A nanobody against an Exiguobacterium YCII-related domain-containing protein

The starting design was a nanobody (VHH) that sat across helices, strands and loops of a YCII-related domain-containing protein from Exiguobacterium. All structures and binding effects here are model predictions, and experiments might show something different.

Target sequence: MYFLFIGYYDAEKMNQSSQEELDAVMERCNPPLEQFFKQTRVLQEWHPGADTKQARLSGGQIERQDGPDTRKAEQIGSLILFEADDLEQAVDLALLHPTTQLAEAEQYGWRMEVRPLLDVKDA

Starting nanobody: QLQLVESGGGLVQAGGSLRLSCTASGSYYTMGWFRQGPGKEREFVASISAYTGITYYVDSVKGRFTISRDNAKNTLYLQMNSLKSEDTAVYYCAARRYFSGNGWPHWGKGTRVTVSS

Structure prediction before any mutation:
């Protein structure tokens, strides 16, 4: 079965650190990243940018908004398409990822969720 | 601080080949190449994941350019074949860190490629 890993972060919390500090955190991510990719069959990965535009239908009219959802502090940082036998295995594999392995994850508001792909179609 | 140093640029005749190199001073998640031609905006060329080896290419270089890496040397390569005048640009190495959220935060100073007819 195919699953989507969605990694989140808090942009305000991450912007409080210098690039030097963030680079050091990424060095500590290397061991759990190696374990995750060694054990997980990854088919694709994406890193969406933070520049976003939104739209919704409200009162029969299209409302547009630049930027992320202001009702949520979180930003999507990582999307990983991977294979697992079931959702329990998919979560067990995802827990190898640095998102839940490093103390800095709490500092930066890192979290993840795993969703099964219900239907996959060619565009 | 991650440092990226490009090399291998130069003058080459149309139809020729060149290989660019980029050496990184530390770890990275994704590395890639961008280019900026005269009077143009910087554009994505190719990228490769350090962990999966998955590659991406802009359509205009598919089949002509090949991105690769040498993990022992922490070095990224761009093999450019069948070069055209429109490939003339400054080529930049770039790297992503995990959860940056804002594109590509690490850049080299660039290496110039000139393709003559």
């Amino acid at each position: 079965m195919y699953f989507l890993f969605i990694g989140y972060y808090d942009a305000e919390k991450m912007n409080q650190s210098s690039q030097e500090e963030l680079d050091a955190v990424m060095e500590r991510c290397n061991p759990p990243l190696e374990q995750f990719f060694k054990q997980t069959r990854v088919l694709q990965e994406w890193h969406p940018g933070a520049d976003t535009k939104q739209a919704r239908l409200s009162g029969g009219q299209i409302e547009r908004q630049d930027g992320p959802d202001t009702r949520k502090a979180e930003q999507i940082g990582s999307l990983i398409l991977f294979e697992a036998d079931d959702l329990e295995q998919a979560v067990d594999l995802a827990l190898l990822h640095p998102t839940t392995q490093l103390a800095e994850a709490e500092q930066y508001g890192w979290r993840m969720e795993v969703r099964p792909l219900l239907d996959v179609k060619d565009a | 601080q991650l440092q990226l140093v490009e090399s291998g640029g130069g003058l080459v005749q149309a139809g020729g080949s060149l290989r660019l190199s980029c050496t990184a001073s530390g770890s990275y998640y994704t590395m890639g190449w961008f280019r900026q031609g005269p009077g143009k905006e910087r554009e994505f060329v190719a990228s490769i994941s350090a962990y999966t080896g998955i590659t991406y290419y802009v359509d205009s270089v598919k089949g002509r350019f090949t991105i690769s890496r040498d993990n022992a040397k922490n070095t990224l390569y761009l093999q450019m074949n069948s070069l055209k005048s429109e490939d003339t640009a400054v080529y930049y190495c770039a790297a992503r860190r995990y959860f940056s959220g804002n594109g590509w935060p690490h850049w080299g100073k660039g290496t110039r490629v000139t393709v003559s007819s």

Numbering runs sequentially along each chain, without an antibody scheme. Binder Tyr29 and Tyr51 lay against the target helix bearing Leu33 and Phe37, while Tyr29 and Ser49 hydrogen-bonded to target Glu45 on a nearby strand. In the binder's CDR3 loop, Arg96 rested against target His47, Arg97 formed a salt bridge with target Asp23, and Tyr98 and Phe99 reached among target Met14, Met26, His97 and Trp110.

The first mutant was Y98W, and computed binding went up. The tyrosine had touched target Met26 and Ser78 and hydrogen-bonded to His97. Tryptophan gave up that bond but kept those neighbors and extended to Cys29, Pro98, Thr99 and Trp110. The larger ring probably filled this fairly nonpolar site more completely. This mutant became the parent sequence, the best design so far and the basis for further swaps.

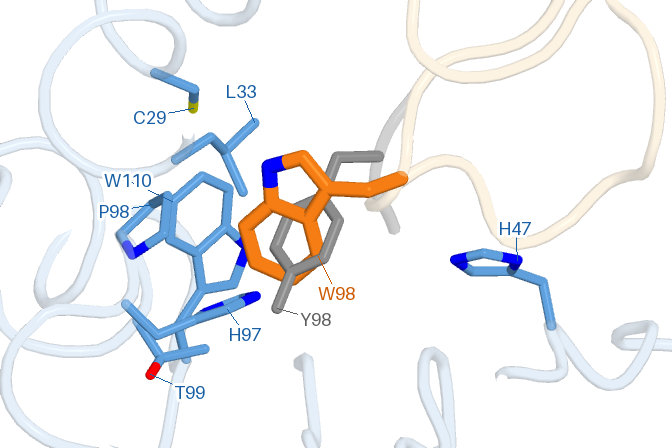
Y98W near target Cys29, His97 and Trp110, with the old side chain gray, the new one orange and target residues blue. Each close-up shows one of several predicted models, with close polar atoms joined by dashes; only those that persist from model to model count as bonds in the text.

With Y51F+R96Q, predicted affinity decreased, and the parent sequence stayed. Phe51 kept the tyrosine's contacts with target Leu33, Glu34 and Phe37 but lacked the hydroxyl that had bonded to Asn30. Gln96 only grazed target His47, where the longer arginine had rested. Either loss could have mattered, and this mutant alone could not separate them.

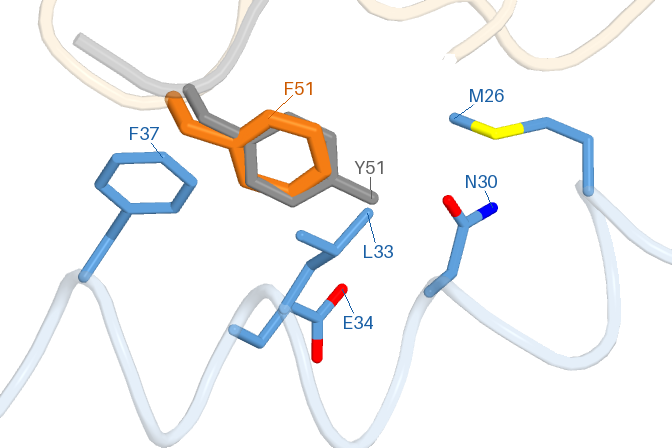
Y51F beside target Asn30, Leu33, Glu34 and Phe37.

Y29F+S49R+Y56W+R96M was strongly disfavored by the calculation and was dropped. Phe29 lost the hydrogen bond to target Glu45 and the contacts with Phe37 and His47, and Met96 also let go of His47. Arg49 bonded to the backbone of Glu45 in place of the serine's bond to its side chain, while Trp56 hardly reached the target. Disruption around Glu45 and His47 seems a likely cause, though no single swap can be blamed.

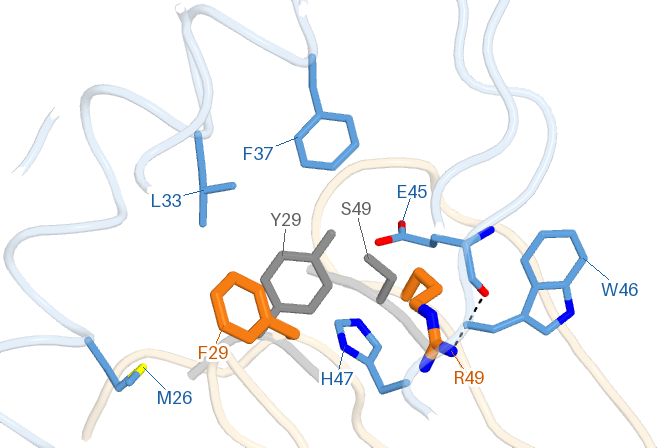
Y29F+S49R with target Leu33, Phe37, Glu45 and His47.

For Y51L+I54V+Y56F+F99N, computed binding went down sharply. The model could not place this mutant reliably, so there were no new contacts to interpret. In the parent sequence, which was retained, Phe99 lay among target Met14, Leu22, Val25, Met26, Cys29 and Trp110. A polar asparagine would plausibly suit that greasy patch poorly, but the accompanying swaps may have contributed.

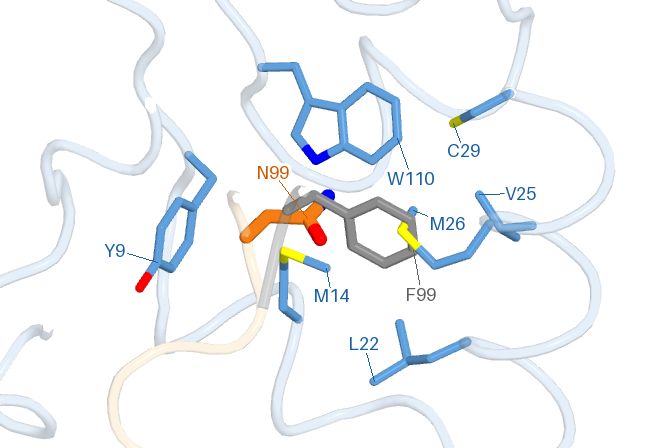
F99N among target Met14, Leu22, Met26 and Trp110.

Y51F on its own left predicted affinity about the same, and the parent sequence was kept. The ring still covered target Leu33, Glu34 and Phe37, and it touched Asn30 without bonding to it. The hydroxyl therefore looked dispensable, which points to R96Q as the likely liability in the earlier pair.

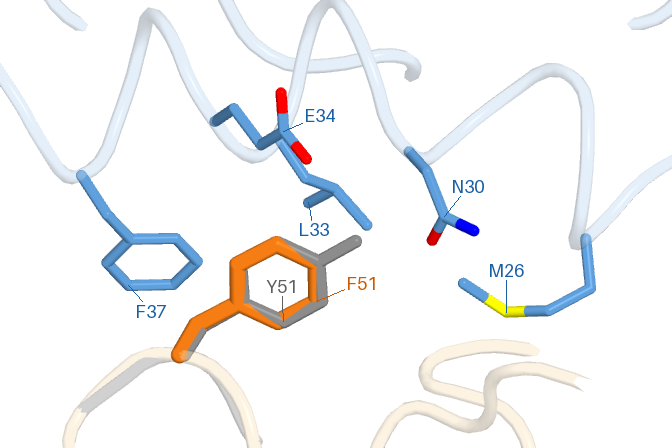
Y51F against target Asn30, Leu33 and Phe37.

The mutant Y51E+T52H+F99V+G101S was far less likely to bind, by the model, and was discarded. Its placement was too uncertain to read. The swaps put a charge where a ring had covered target Leu33 and Phe37, replaced a threonine that had bonded to Glu45, and shrank the hydrophobic side chain facing Met14 and Met26. They also replaced a glycine whose backbone had bonded to target Ala50. Any of these could have been costly.

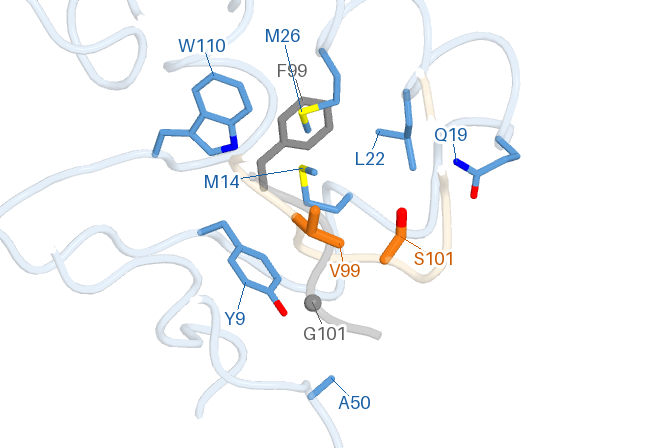
F99V+G101S with target Met14, Met26, Ala50 and Trp110.

Next came T30R+Y51F+R97Y+N102L, for which predicted affinity increased. Arg30 formed a salt bridge with target Glu45, where threonine had made no lasting contact. Tyr97 exchanged the arginine's salt bridge to target Asp23 for a hydrogen bond, staying against Met26 but releasing Gln19. Leu102 reached target Leu22, and binder Ser100 gained contacts with target His47 and Pro48. Y51F had been neutral alone, so the gain probably came from somewhere among the other swaps. All four entered the parent sequence.

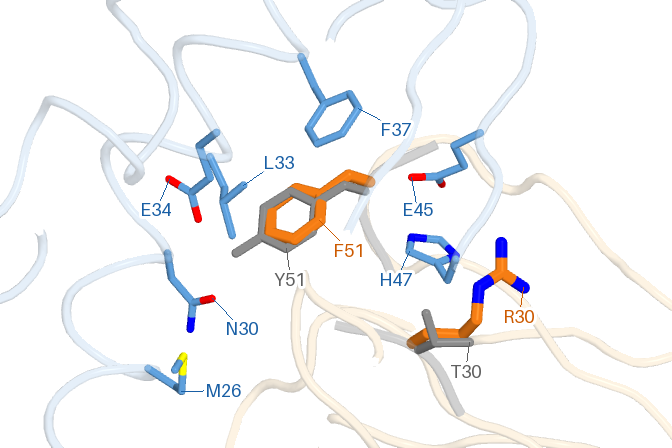
T30R+Y51F near target Leu33, Phe37, Glu45 and His47.

S100M+H106L sent computed binding steeply down and was not kept. Ser100 had nestled against target His47 and hydrogen-bonded to the backbone at Pro48 and Gly77, whereas the bulkier methionine merely brushed Tyr9. Leu106 could not reproduce the histidine's hydrogen bond to target Asp23. Both swaps removed polar contacts, which probably explains the drop.

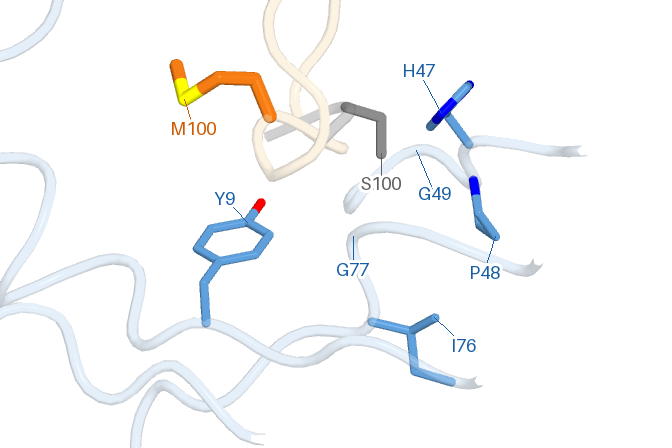
S100M beside target Tyr9, His47, Pro48 and Gly77.

F51L+Y56W was disfavored by the calculation, leaving the parent sequence as it was. Leu51 still met target Leu33 and Phe37 but no longer reached Glu34. Trp56 leaned against target Trp46 and gave up the tyrosine's hydrogen bond to the Glu45 backbone. Reduced coverage of the helix, the lost bond, or both may have been responsible.

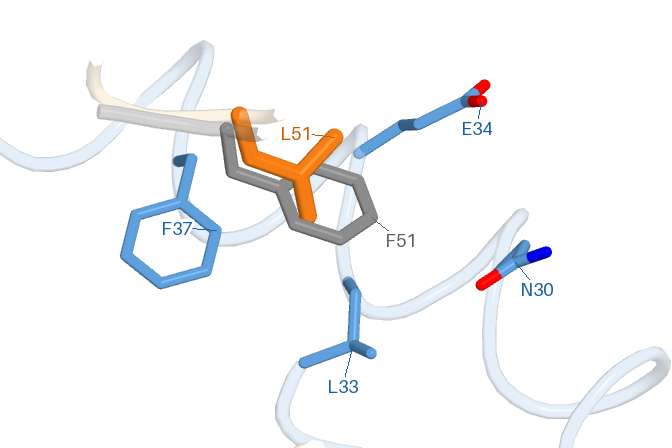
F51L facing target Leu33, Glu34 and Phe37.

The single swap F99L made the nanobody more likely to bind, by the model, and was carried forward. Leucine touched the same target residues as phenylalanine had: Tyr9, Met14, Met26 and Gly77. Its own contacts thus did not explain the gain. Elsewhere, binder Arg30 and Tyr56 reached target His47 and Tyr56 bonded to Gln44, so leucine may have let the whole nanobody settle differently while keeping the patch covered.

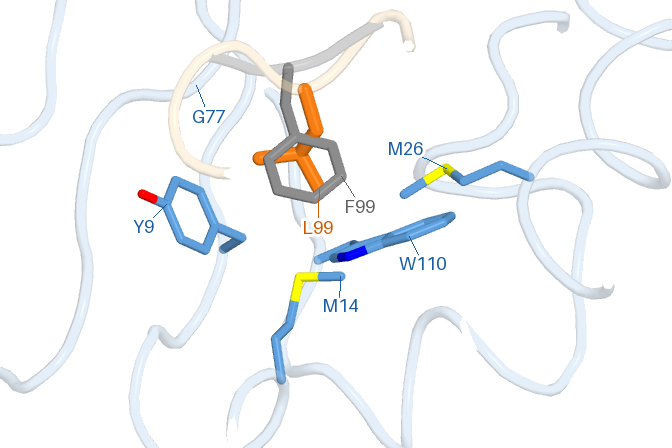
F99L among target Tyr9, Met14, Met26 and Gly77.

With S100G, computed binding was essentially unchanged, and serine stayed. Glycine kept the backbone-to-backbone hydrogen bond with target Gly77 but lost the serine's other contacts at His47, Pro48 and Gly77. The main chain seemed to matter more here than the hydroxyl, so any harm from the earlier methionine may have come from displacing it.

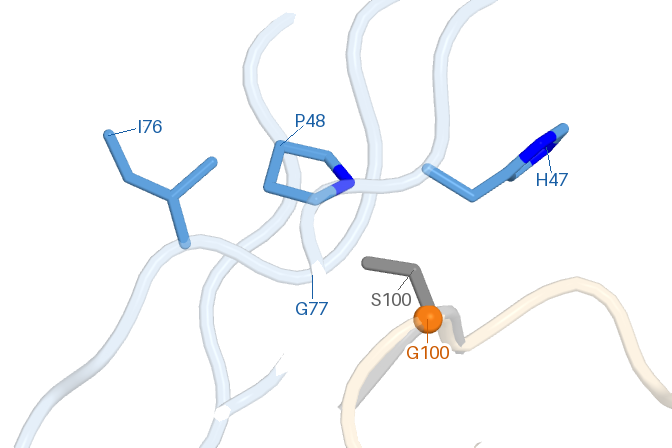
S100G next to target His47, Pro48 and Gly77.

R30Q+T52S was favored by the calculation and became the parent sequence. Gln30 surrendered the salt bridge to target Glu45 and only skimmed His47. Ser52 stayed against target Phe37, lost the threonine's contact with Val42, and hydrogen-bonded to Glu45. The carboxylate thus traded a charged partner for a small neutral donor, which may be cheaper to bury, although neither swap was tested alone.

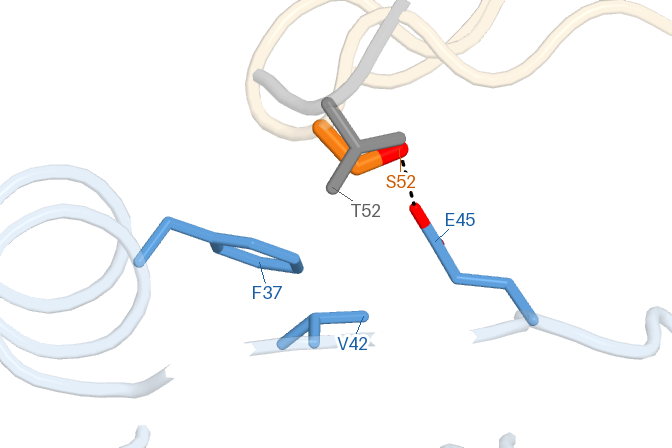
T52S with target Phe37, Val42 and Glu45.

In the mutant Y97F+L99I+S100G+L102P, predicted affinity decreased, and none of the swaps was retained. Phe97 and Ile99 kept their predecessors' target neighbors, Gly100 again held only the backbone bond to target Gly77, and Pro102 remained marginal to the interface. The contacts offered no clear cause. Proline and a beta-branched isoleucine might have constrained the loop unfavorably, but that is conjecture.

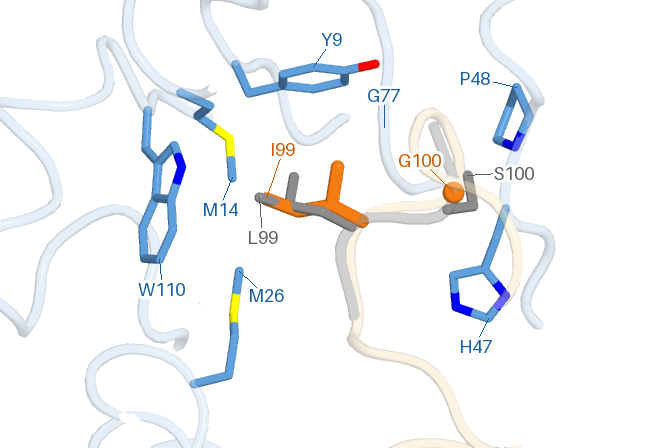
L99I+S100G near target Met14, Met26, His47 and Gly77.

When Y29R was tried, computed binding went down by a wide margin, so tyrosine remained. Its ring had lain against target Leu33 and Phe37 while it hydrogen-bonded to Glu45. Arginine abandoned all of this for a salt bridge with target Glu27. That ion pair was apparently a poor substitute for a side chain that tied the helix and strand together.

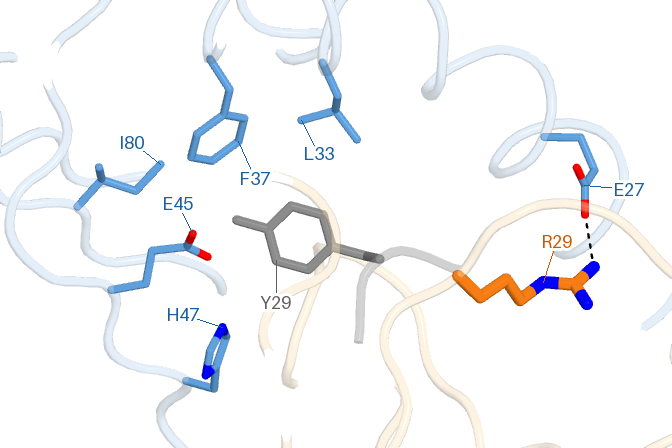
Y29R with target Glu27, Leu33, Phe37 and Glu45.

S49H left the nanobody less likely to bind, by the model, and was set aside. Histidine preserved the hydrogen bond to target Glu45 and added contact with Phe37. However, binder Ser52 lost its own bond to Glu45, and binder Tyr56 came off target His47. The imidazole ring may have crowded its neighbors.

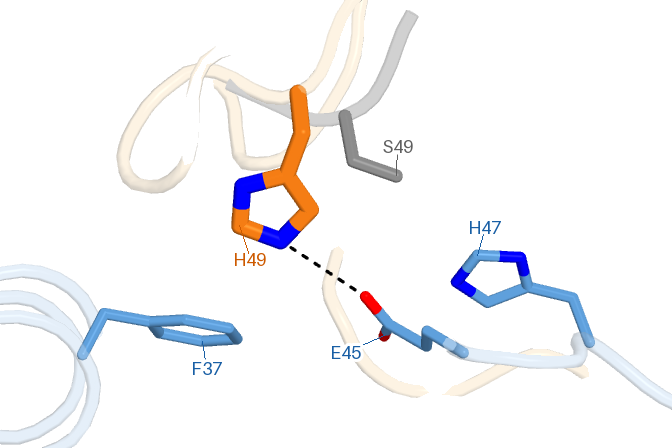
S49H beside target Phe37, Glu45 and His47.

For G101E, predicted affinity decreased, and glycine was kept. It had sat lightly against target Tyr9, Gly77 and the Pro48 to Ala50 loop. Glutamate made closer contact and a hydrogen bond with Tyr9, but binder Ser100 and Tyr56 lost their packing against target Pro48 and His47, respectively. One possible cost was bringing a charge into the interface without a salt bridge to compensate.

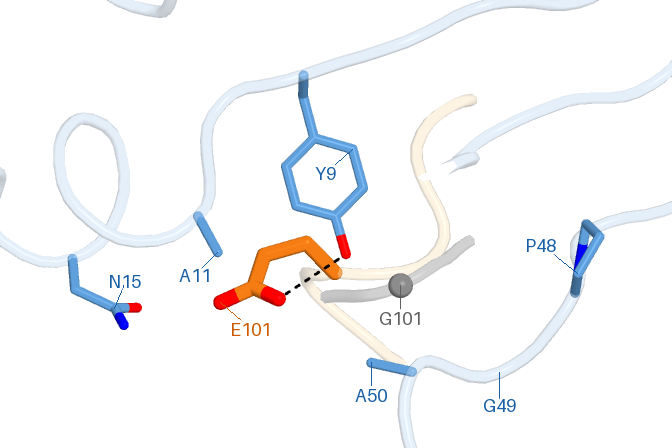
G101E near target Tyr9, Pro48, Gly49 and Ala50.

S49N+F51Y was neither favored nor disfavored by the calculation, so the parent sequence stood. Asn49 maintained the bond to target Glu45, and Tyr51 restored the one to Asn30, again without evident benefit. Binder Ser52 lost its Glu45 bond here too, which suggests that this loss alone did not account for the S49H result.

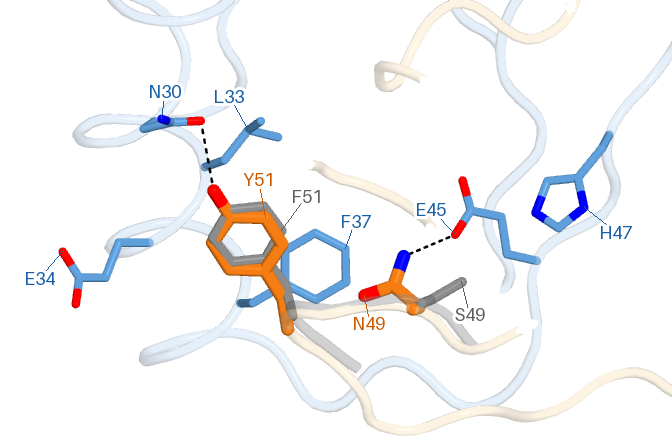
S49N+F51Y with target Asn30, Phe37 and Glu45.

With G101T, computed binding held about level, and the swap was not adopted. Threonine fitted against target Tyr9, Gly49 and Ala50 more closely than glycine had and hydrogen-bonded to the backbone at Pro48 and Ile76. The extra contacts brought no net gain, but there was evidently room for a side chain. Glutamate's trouble was therefore more likely its charge or length.

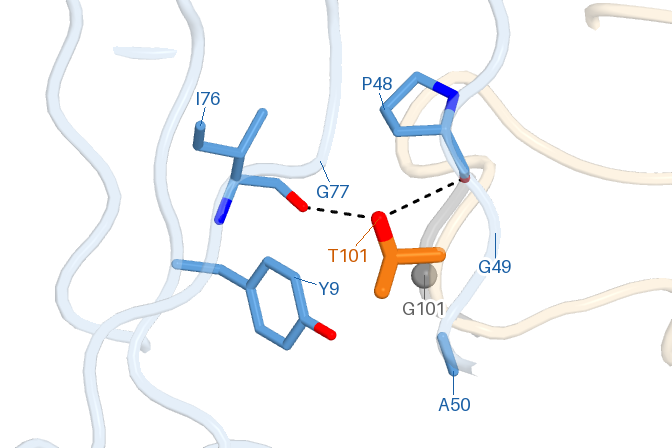
G101T among target Tyr9, Pro48, Ala50 and Ile76.

The best design overall was the parent sequence established by R30Q+T52S. Relative to the start it carried T30Q+Y51F+T52S+R97Y+Y98W+F99L+N102L. It was far more likely to bind, by the model, and its interface was predicted with confidence.

Final nanobody: QLQLVESGGGLVQAGGSLRLSCTASGSYYQMGWFRQGPGKEREFVASISAFSGITYYVDSVKGRFTISRDNAKNTLYLQMNSLKSEDTAVYYCAARYWLSGLGWPHWGKGTRVTVSS

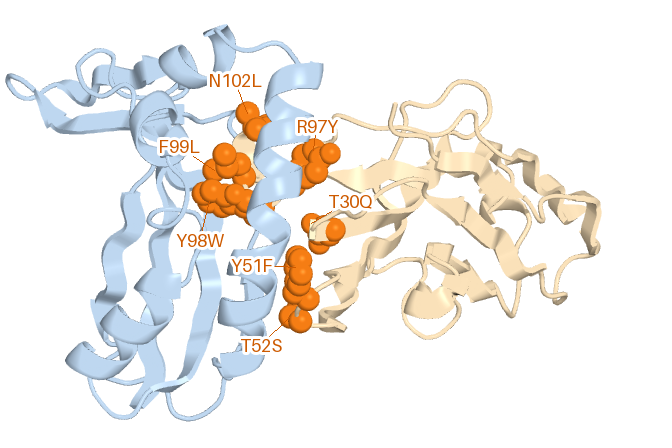
The whole final complex, with the target pale blue, the binder pale orange and side chains that differ from the start as orange spheres.

Against this target, the predictions favored hydrophobic CDR3 side chains matched to their sites: a broad tryptophan at binder position 98, against target Cys29, His97 and Trp110, and leucine over phenylalanine at 99, against Tyr9, Met14 and Met26. Serine or glycine at 100 preserved the backbone bond to target Gly77, and glycine or threonine suited 101. On the target's Leu33 and Phe37 patch, they favored tyrosine at binder position 29 and either phenylalanine or tyrosine at 51. Around target Glu45, the best arrangement used small neutral donors at binder positions 49 and 52, with Tyr56 bonding to the strand and Arg96 probably worth keeping against target His47.

The predictions argued against arginine at binder position 29, histidine at 49 and glutamate at 101, each of which lowered computed binding on its own despite making a new contact. Asparagine or valine at 99, methionine at 100, nonaromatic residues at 51 and removal of His106 also deserve caution, although they were disfavored only in combination with other swaps.